# Fitting a minibinder to an ABC transporter ATPase

How does a small protein grip a surface where greasy side chains lie among charged ones? This site, built largely of loops, mixes leucine and isoleucine with arginine, aspartate and exposed backbone. A binder must cover the nonpolar patches while giving partners to any polar groups it shuts off from water.

The target is the ATPase component of a bacterial ABC-type nitrate/sulfonate/bicarbonate transport system, and the binder has 66 residues.

Target sequence: MSELAYQPGRDAAPVVARLSRVGKRYGDNAVLDHIDFTVRKGESVALVGPSGTGKTTLLRLLAGLESASSGRTEVSANTSVVFQEPRLIQALRVWKNVLLDDAHKPDAKERARAALQDVGLEDKLTSWPVSLSGGQAQRVAVARALYRRPDLMLLDEPFSALDAFTRRSVQNLVLKLWAKYAFGLVIVTHDLDEALIVADRIVILSKGRICYEAQVNLPRERDVTSLEFNALKRDLLKQFSLSLS

Starting binder: MSERLRRLVEKGASRYPERAARAALRLVDRSRYGYLFRLVIIFQPNDDRSFEFLNAIGRVAAELER

Modelled complex:
Amino acid sequence: MSELAYQPGRDAAPVVARLSRVGKRYGDNAVLDHIDFTVRKGESVALVGPSGTGKTTLLRLLAGLESASSGRTEVSANTSVVFQEPRLIQALRVWKNVLLDDAHKPDAKERARAALQDVGLEDKLTSWPVSLSGGQAQRVAVARALYRRPDLMLLDEPFSALDAFTRRSVQNLVLKLWAKYAFGLVIVTHDLDEALIVADRIVILSKGRICYEAQVNLPRERDVTSLEFNALKRDLLKQFSLSLS
Amino acid sequence: MSERLRRLVEKGASRYPERAARAALRLVDRSRYGYLFRLVIIFQPNDDRSFEFLNAIGRVAAELER
């Protein structure tokens, strides 16, 4: 029996998700074809591509919400998802939304407070979701996802409904937590700026296949106005255009 | 049990969310309401009926726990 491949040292971080030659079909409709995809602990990966290319399907396979039609999936059982809509339960206080299944256990409020401290919302512990801004609601969803101490966190268009200032704020928070807790991170987005800000590696999905991968060789605190950033963006736009032909 | 709950959760985005919520909550012990909430959060599509169902489950659970 083998756990995900673990090797000593930083450069040999354990694999938290591996898809090997994975295909996915819905009846006669093949959505994914021959996907090879690996995520390591502490790695950030962006999945980009046009609408309808299978990005959401790939994320759902990683989340265990769908089974592959062919190939092999090996994903950590400790995986959390953050969706575009925070999906907070309006009839529950914030602390119960964070804990859900654990809300009845001893010391629940103190555990929820610790989780909310990570997202700067400990003062909202006993608040109701209706009192939260959109950015605050998404921070609660992040705390809920993080509370379970995932090996892998999946983000499905997580900031697309937020205004530009709030989006940057929540992006920076997620990057801070990613660095602190060293989980694997996969973000599905159609926004190349977001992909270049968040990810160490970008994967372009087109026509159900991975057609391009690139490392993002930029120092952190990435400047979307810099020449280096925009050179990479131009290269990705070129590769995105080639994937359509 | 969880397969039966999954099917009910998937059906619960019907036009009668409070009835569906009560039916779903009758299938679980009160100690497992949080588990049902997680299923609904994860498996429901992004639409208004699904959000109505999620909130109905929360309201009815709060009533039953009193």

All structures and binding changes here are computed predictions, not measurements. Each mutant carries swaps in the binder and is compared with the parent sequence, the best design up to that point.

## Mutant 1

Problem. With tyrosine in place of both Ile41 and Phe43, is the binder predicted to lose or gain affinity?

Solution. It loses predicted affinity. In the parent sequence's third helix, Ile41 nestles against target Arg87, Leu100 and Arg144, while Phe43 rests on target Leu65. The mutant has no reliable placement. A bulky ring may crowd position 41, but neither swap can be blamed alone.

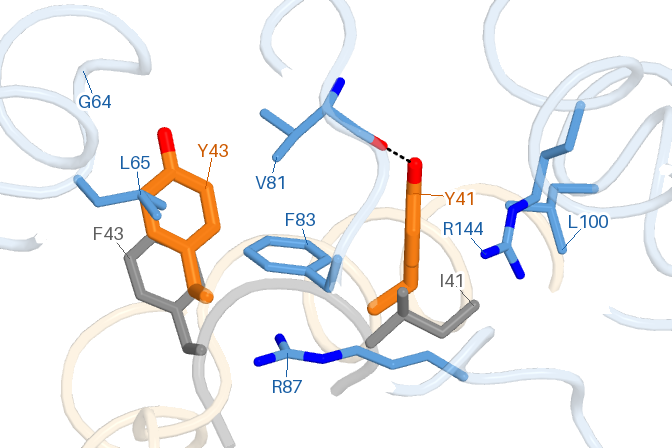
Tyrosine in place of Ile41 and Phe43, with old side chains gray, new ones orange and target residues, including Leu65, Arg87 and Arg144, blue. Each close-up shows one of several predicted models, with close polar atoms joined by dashes; the text goes by what most predictions agree on, which may be fewer bonds.

## Mutant 2

Problem. True or false: aspartate in place of Gly34 is expected to outperform the parent sequence in binding.

Solution. False, it is expected to underperform. Gly34, in the third helix, just grazes target Leu100 and Asp101, and the mutant's binding geometry is uncertain. Aspartate plausibly adds bulk where there is little room and brings negative charge near another carboxylate.

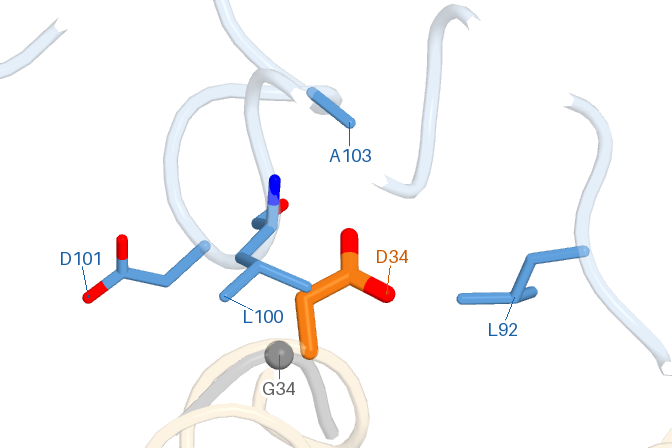
Aspartate in place of Gly34, near target Leu100 and Asp101.

## Mutant 3

Problem. If we put phenylalanine in place of Leu54, do we lose affinity?

Solution. Yes, predicted affinity falls. Leu54, in the fourth helix, lies against target Arg87 and Ile89. No dependable complex emerges for the mutant. Phenylalanine is also hydrophobic, so the likely trouble is the size and shape of its rigid ring.

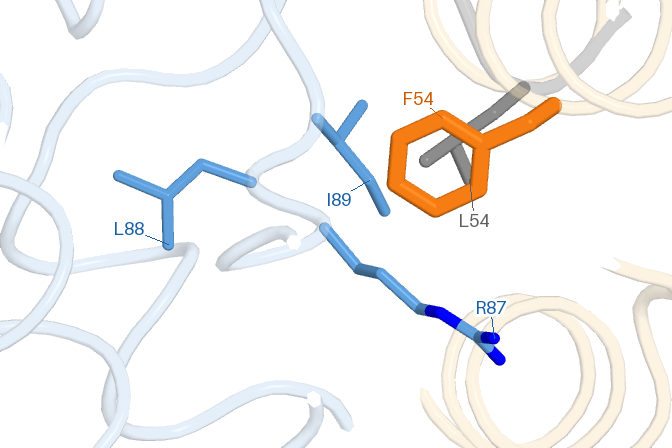
Phenylalanine in place of Leu54, beside target Arg87, Leu88 and Ile89.

## Mutant 4

Problem. Does histidine in place of Tyr35, together with tyrosine in place of Phe37, improve affinity?

Solution. No, modelled affinity drops. On the third helix, Tyr35 only brushes target Asp101, whereas Phe37 covers target Ile89, Leu92 and Leu100. The mutant cannot be placed with certainty. A hydroxyl could be costly to bury on that greasy patch, though the histidine may also matter.

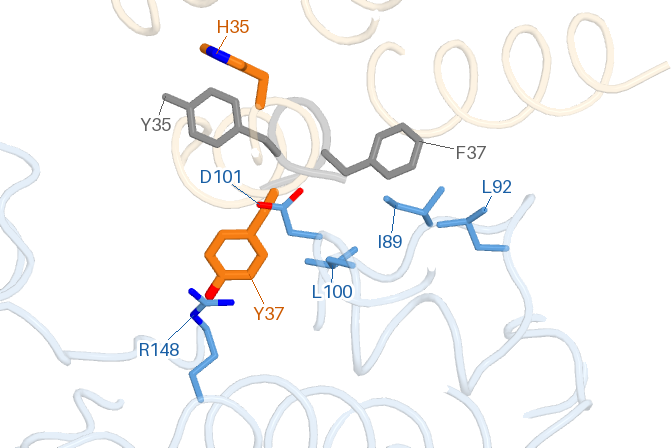
Histidine in place of Tyr35 and tyrosine in place of Phe37, laid onto the parent sequence's pose near target Ile89, Leu92, Leu100 and Asp101.

## Mutant 5

Problem. Would arginine in place of Phe43, with glutamine in place of Phe51, make binding worse or better?

Solution. Better, by prediction. Arg43 leans on target Leu65 as the phenylalanine does. In the fourth helix, position 51 trades packing against target Glu85 for a hydrogen bond to the backbone of target Leu88. An amide suits exposed loop backbone and may explain the gain, although the swaps are not tested separately. Both enter the parent sequence.

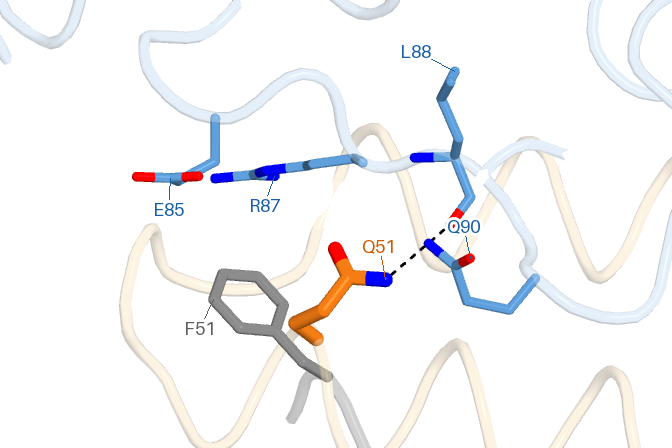
Glutamine in place of Phe51, with target Glu85, Arg87, Leu88 and Gln90.

## Mutant 6

Problem. What is the expected effect of glutamine in place of Arg38 and alanine in place of Ile41?

Solution. They are expected to diminish binding greatly. Arg38, in the third helix, touches target Leu100 and forms a salt bridge with target Asp101, despite the like charge of target Arg148 nearby. Ile41 fits against target Arg87, Leu100 and Arg144. The mutant finds no convincing orientation, perhaps because it gives up both a charge pair and nonpolar bulk.

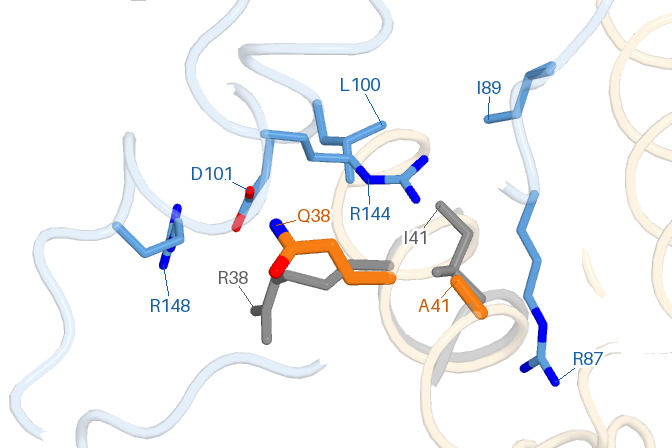
Glutamine in place of Arg38 and alanine in place of Ile41, laid onto the parent sequence's pose near target Arg87, Leu100, Asp101 and Arg144.

## Mutant 7

Problem. With tryptophan in place of Gln44, does the binder lose or gain affinity?

Solution. It loses computed affinity. Either residue at this loop position makes a backbone hydrogen bond with target Arg87. Elsewhere, binder Ser31 gains contact with target His104, while binder Asn46 loses its hydrogen bond to target Arg87. The large indole may shift how the loop sits.

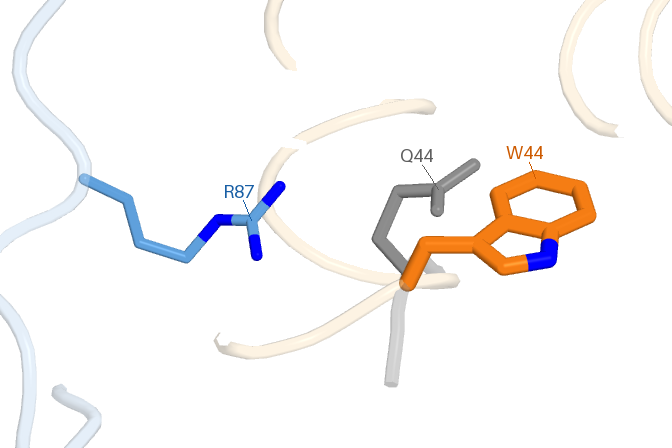
Tryptophan in place of Gln44, beside target Arg87.

## Mutant 8

Problem. True or false: methionine in place of Phe37 would outperform the parent sequence in predicted binding.

Solution. True, it is predicted to outperform it. Methionine meets the same target residues, Ile89, Leu92 and Leu100, and its flexible chain may follow their contours better than a ring. Binder Asn46 also exchanges its hydrogen bond to target Arg87 for contact with target Glu85. Met37 is carried forward.

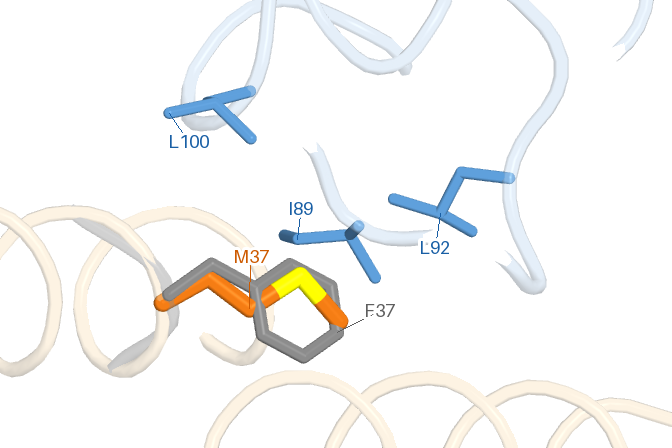
Methionine in place of Phe37, with target Ile89, Leu92 and Leu100.

## Mutant 9

Problem. If we put valine in place of Ile42, do we lose affinity?

Solution. No, predicted affinity is roughly kept. Both side chains reach target Leu65 from the third helix, which suggests that isoleucine's extra carbon adds little. The parent sequence retains Ile42.

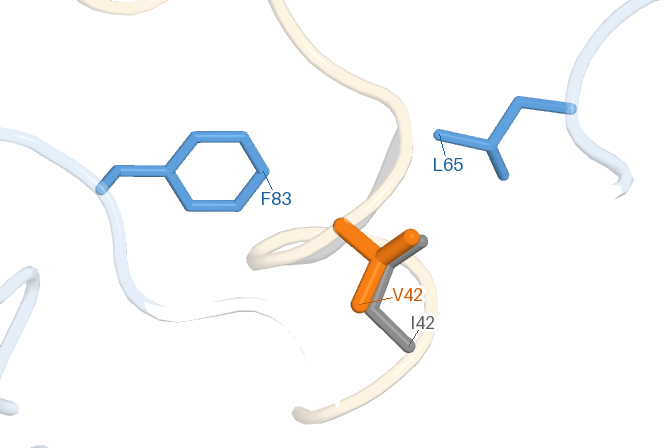
Valine in place of Ile42, near target Leu65 and Phe83.

## Mutant 10

Problem. Does isoleucine in place of Leu54 improve affinity for the target?

Solution. Yes, modelled affinity improves greatly. Position 54 still lies against target Arg87 and Ile89, and the contact changes come elsewhere. Binder Ile41 now reaches target Ile89, and binder Asn46 leaves target Glu85 to form hydrogen bonds with target Arg87 and Asp156. Branching closer to the backbone may let the whole interface settle more snugly. Ile54 joins the parent sequence.

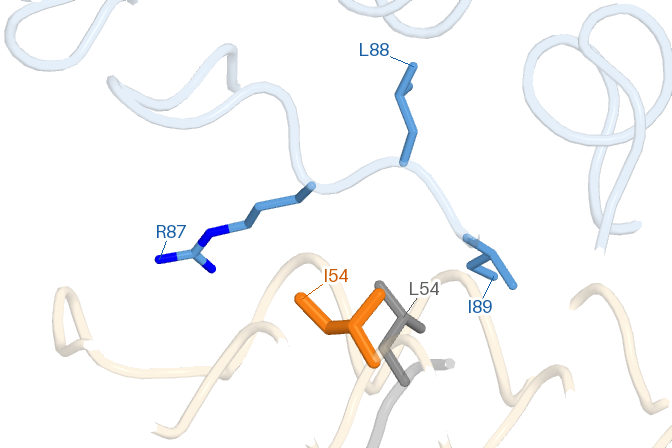
Isoleucine in place of Leu54, beside target Arg87, Leu88 and Ile89.

## Mutant 11

Problem. Would serine in place of Tyr35 make binding worse or better?

Solution. Neither, as predicted binding is about the same. Tyrosine hardly meets target Asp101, whereas serine forms a hydrogen bond to it, and binder Arg43 adds one to the backbone of target Leu65. These bonds may merely replace bonds to water. Tyr35 stays.

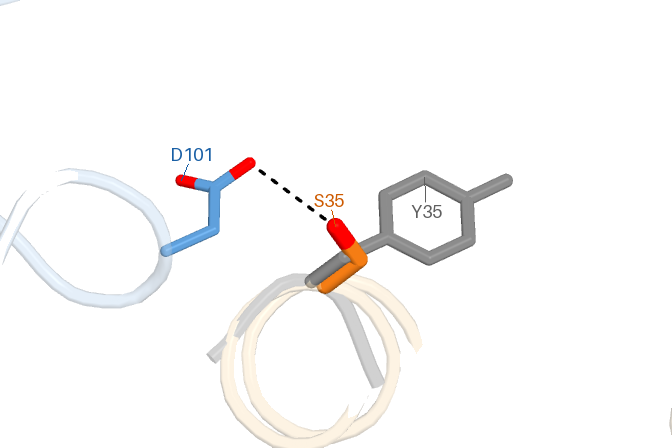
Serine in place of Tyr35, near target Asp101.

## Mutant 12

Problem. What is the expected effect of methionine in place of Ile54?

Solution. It is expected to diminish binding. Methionine keeps the contact with target Arg87 but lets go of target Ile89, and a new contact between binder Ile41 and target Leu100 apparently does not compensate. An unbranched chain seems to fill this spot less well than compact isoleucine.

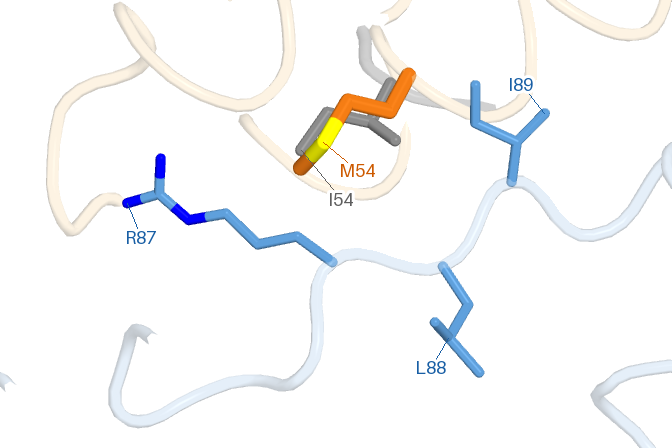
Methionine in place of Ile54, beside target Arg87, Leu88 and Ile89.

## Mutant 13

Problem. With tryptophan in place of Gln51, does the binder lose or gain affinity?

Solution. It loses predicted affinity. The hydrogen bond to the backbone of target Leu88 disappears, and tryptophan finds no lasting partner. Binder Ile54 also parts from target Ile89, so the swap probably costs both a polar anchor and neighbouring packing.

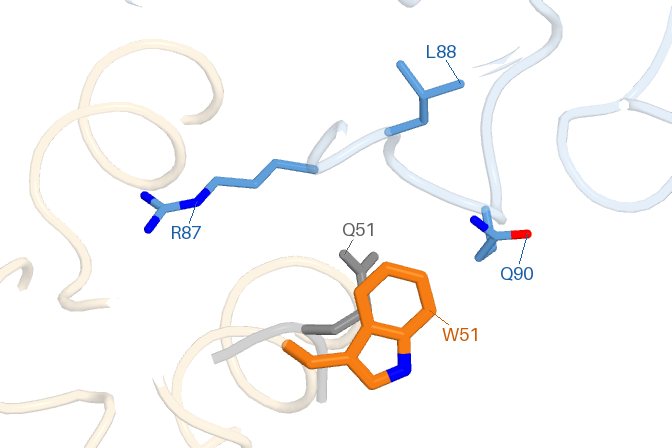
Tryptophan in place of Gln51, with target Arg87, Leu88 and Gln90.

## Mutant 14

Problem. True or false: arginine in place of Ile41 is expected to outperform the parent sequence in binding.

Solution. False, it is expected to underperform by a wide margin. Ile41 sits against target Arg87, Ile89 and Arg144, with a backbone hydrogen bond to the first. The mutant yields no trustworthy arrangement. A long cation between two target arginines would probably suffer both repulsion and crowding.

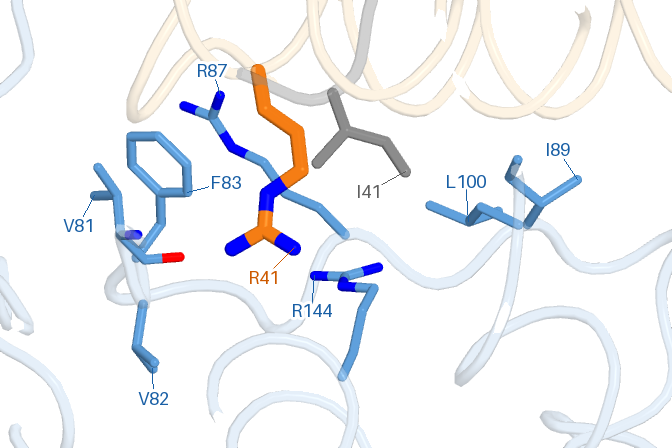
Arginine in place of Ile41, laid onto the parent sequence's pose among target Arg87, Ile89, Leu100 and Arg144.

## Mutant 15

Problem. If we put glutamate in place of Met37, do we lose affinity?

Solution. Yes, computed affinity falls sharply. In the current parent sequence Met37 rests on target Ile89, while the mutant's position on the target is unresolved. A carboxylate would likely shed water on this nonpolar patch for little return, and target Asp101 may repel it.

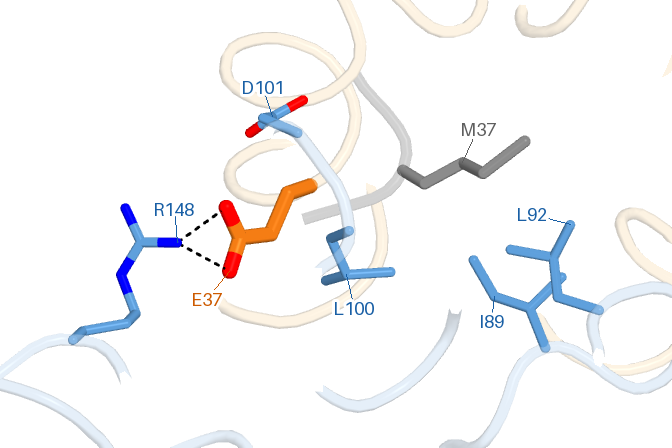
Glutamate in place of Met37, laid onto the parent sequence's pose near target Ile89, Leu92, Leu100 and Asp101.

## What this target wants from a binder

The best design overall is mutant 10, which carries Met37, Arg43, Gln51 and Ile54 and is predicted to bind far better than the starting binder.

Final sequence: MSERLRRLVEKGASRYPERAARAALRLVDRSRYGYLMRLVIIRQPNDDRSQEFINAIGRVAAELER

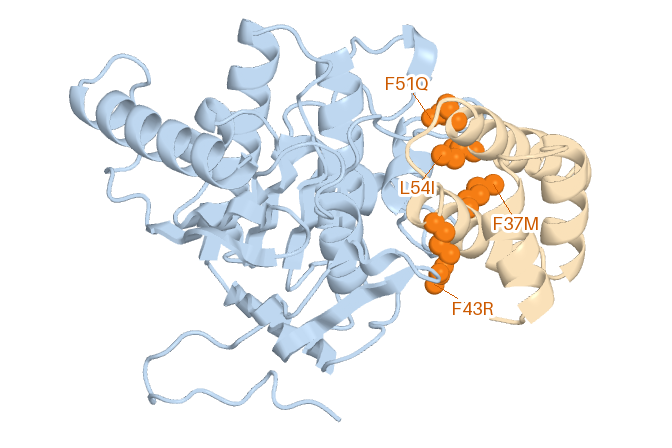
The final complex, with the target pale blue, the binder pale orange and side chains that differ from the start as orange spheres.

The predictions favor aliphatic side chains of well-matched shape around target Ile89: methionine at binder position 37, and isoleucine at 41 and 54. Hydrophobicity alone is not enough, since leucine, methionine and phenylalanine all trail isoleucine at 54. Beside target Leu65 there is more latitude, with isoleucine or valine serving at binder position 42 and arginine accommodated at 43.

Polar groups complete the favored interface. Binder Gln51 and Asn55 form hydrogen bonds to the backbone of target Leu88 and Gln90, respectively, and binder Arg38 pairs with target Asp101. Target Arg87 is held by backbone hydrogen bonds at binder positions 41, 44 and 45, and by binder Asn46, which also reaches target Asp156.

The predictions argue against acids at binder positions 34 and 37, arginine at 41, and large aromatic rings at 44, 51 and 54. They also disfavor giving up Arg38 and Ile41 together, and, on the evidence of paired swaps only, tyrosine at 37 or 41.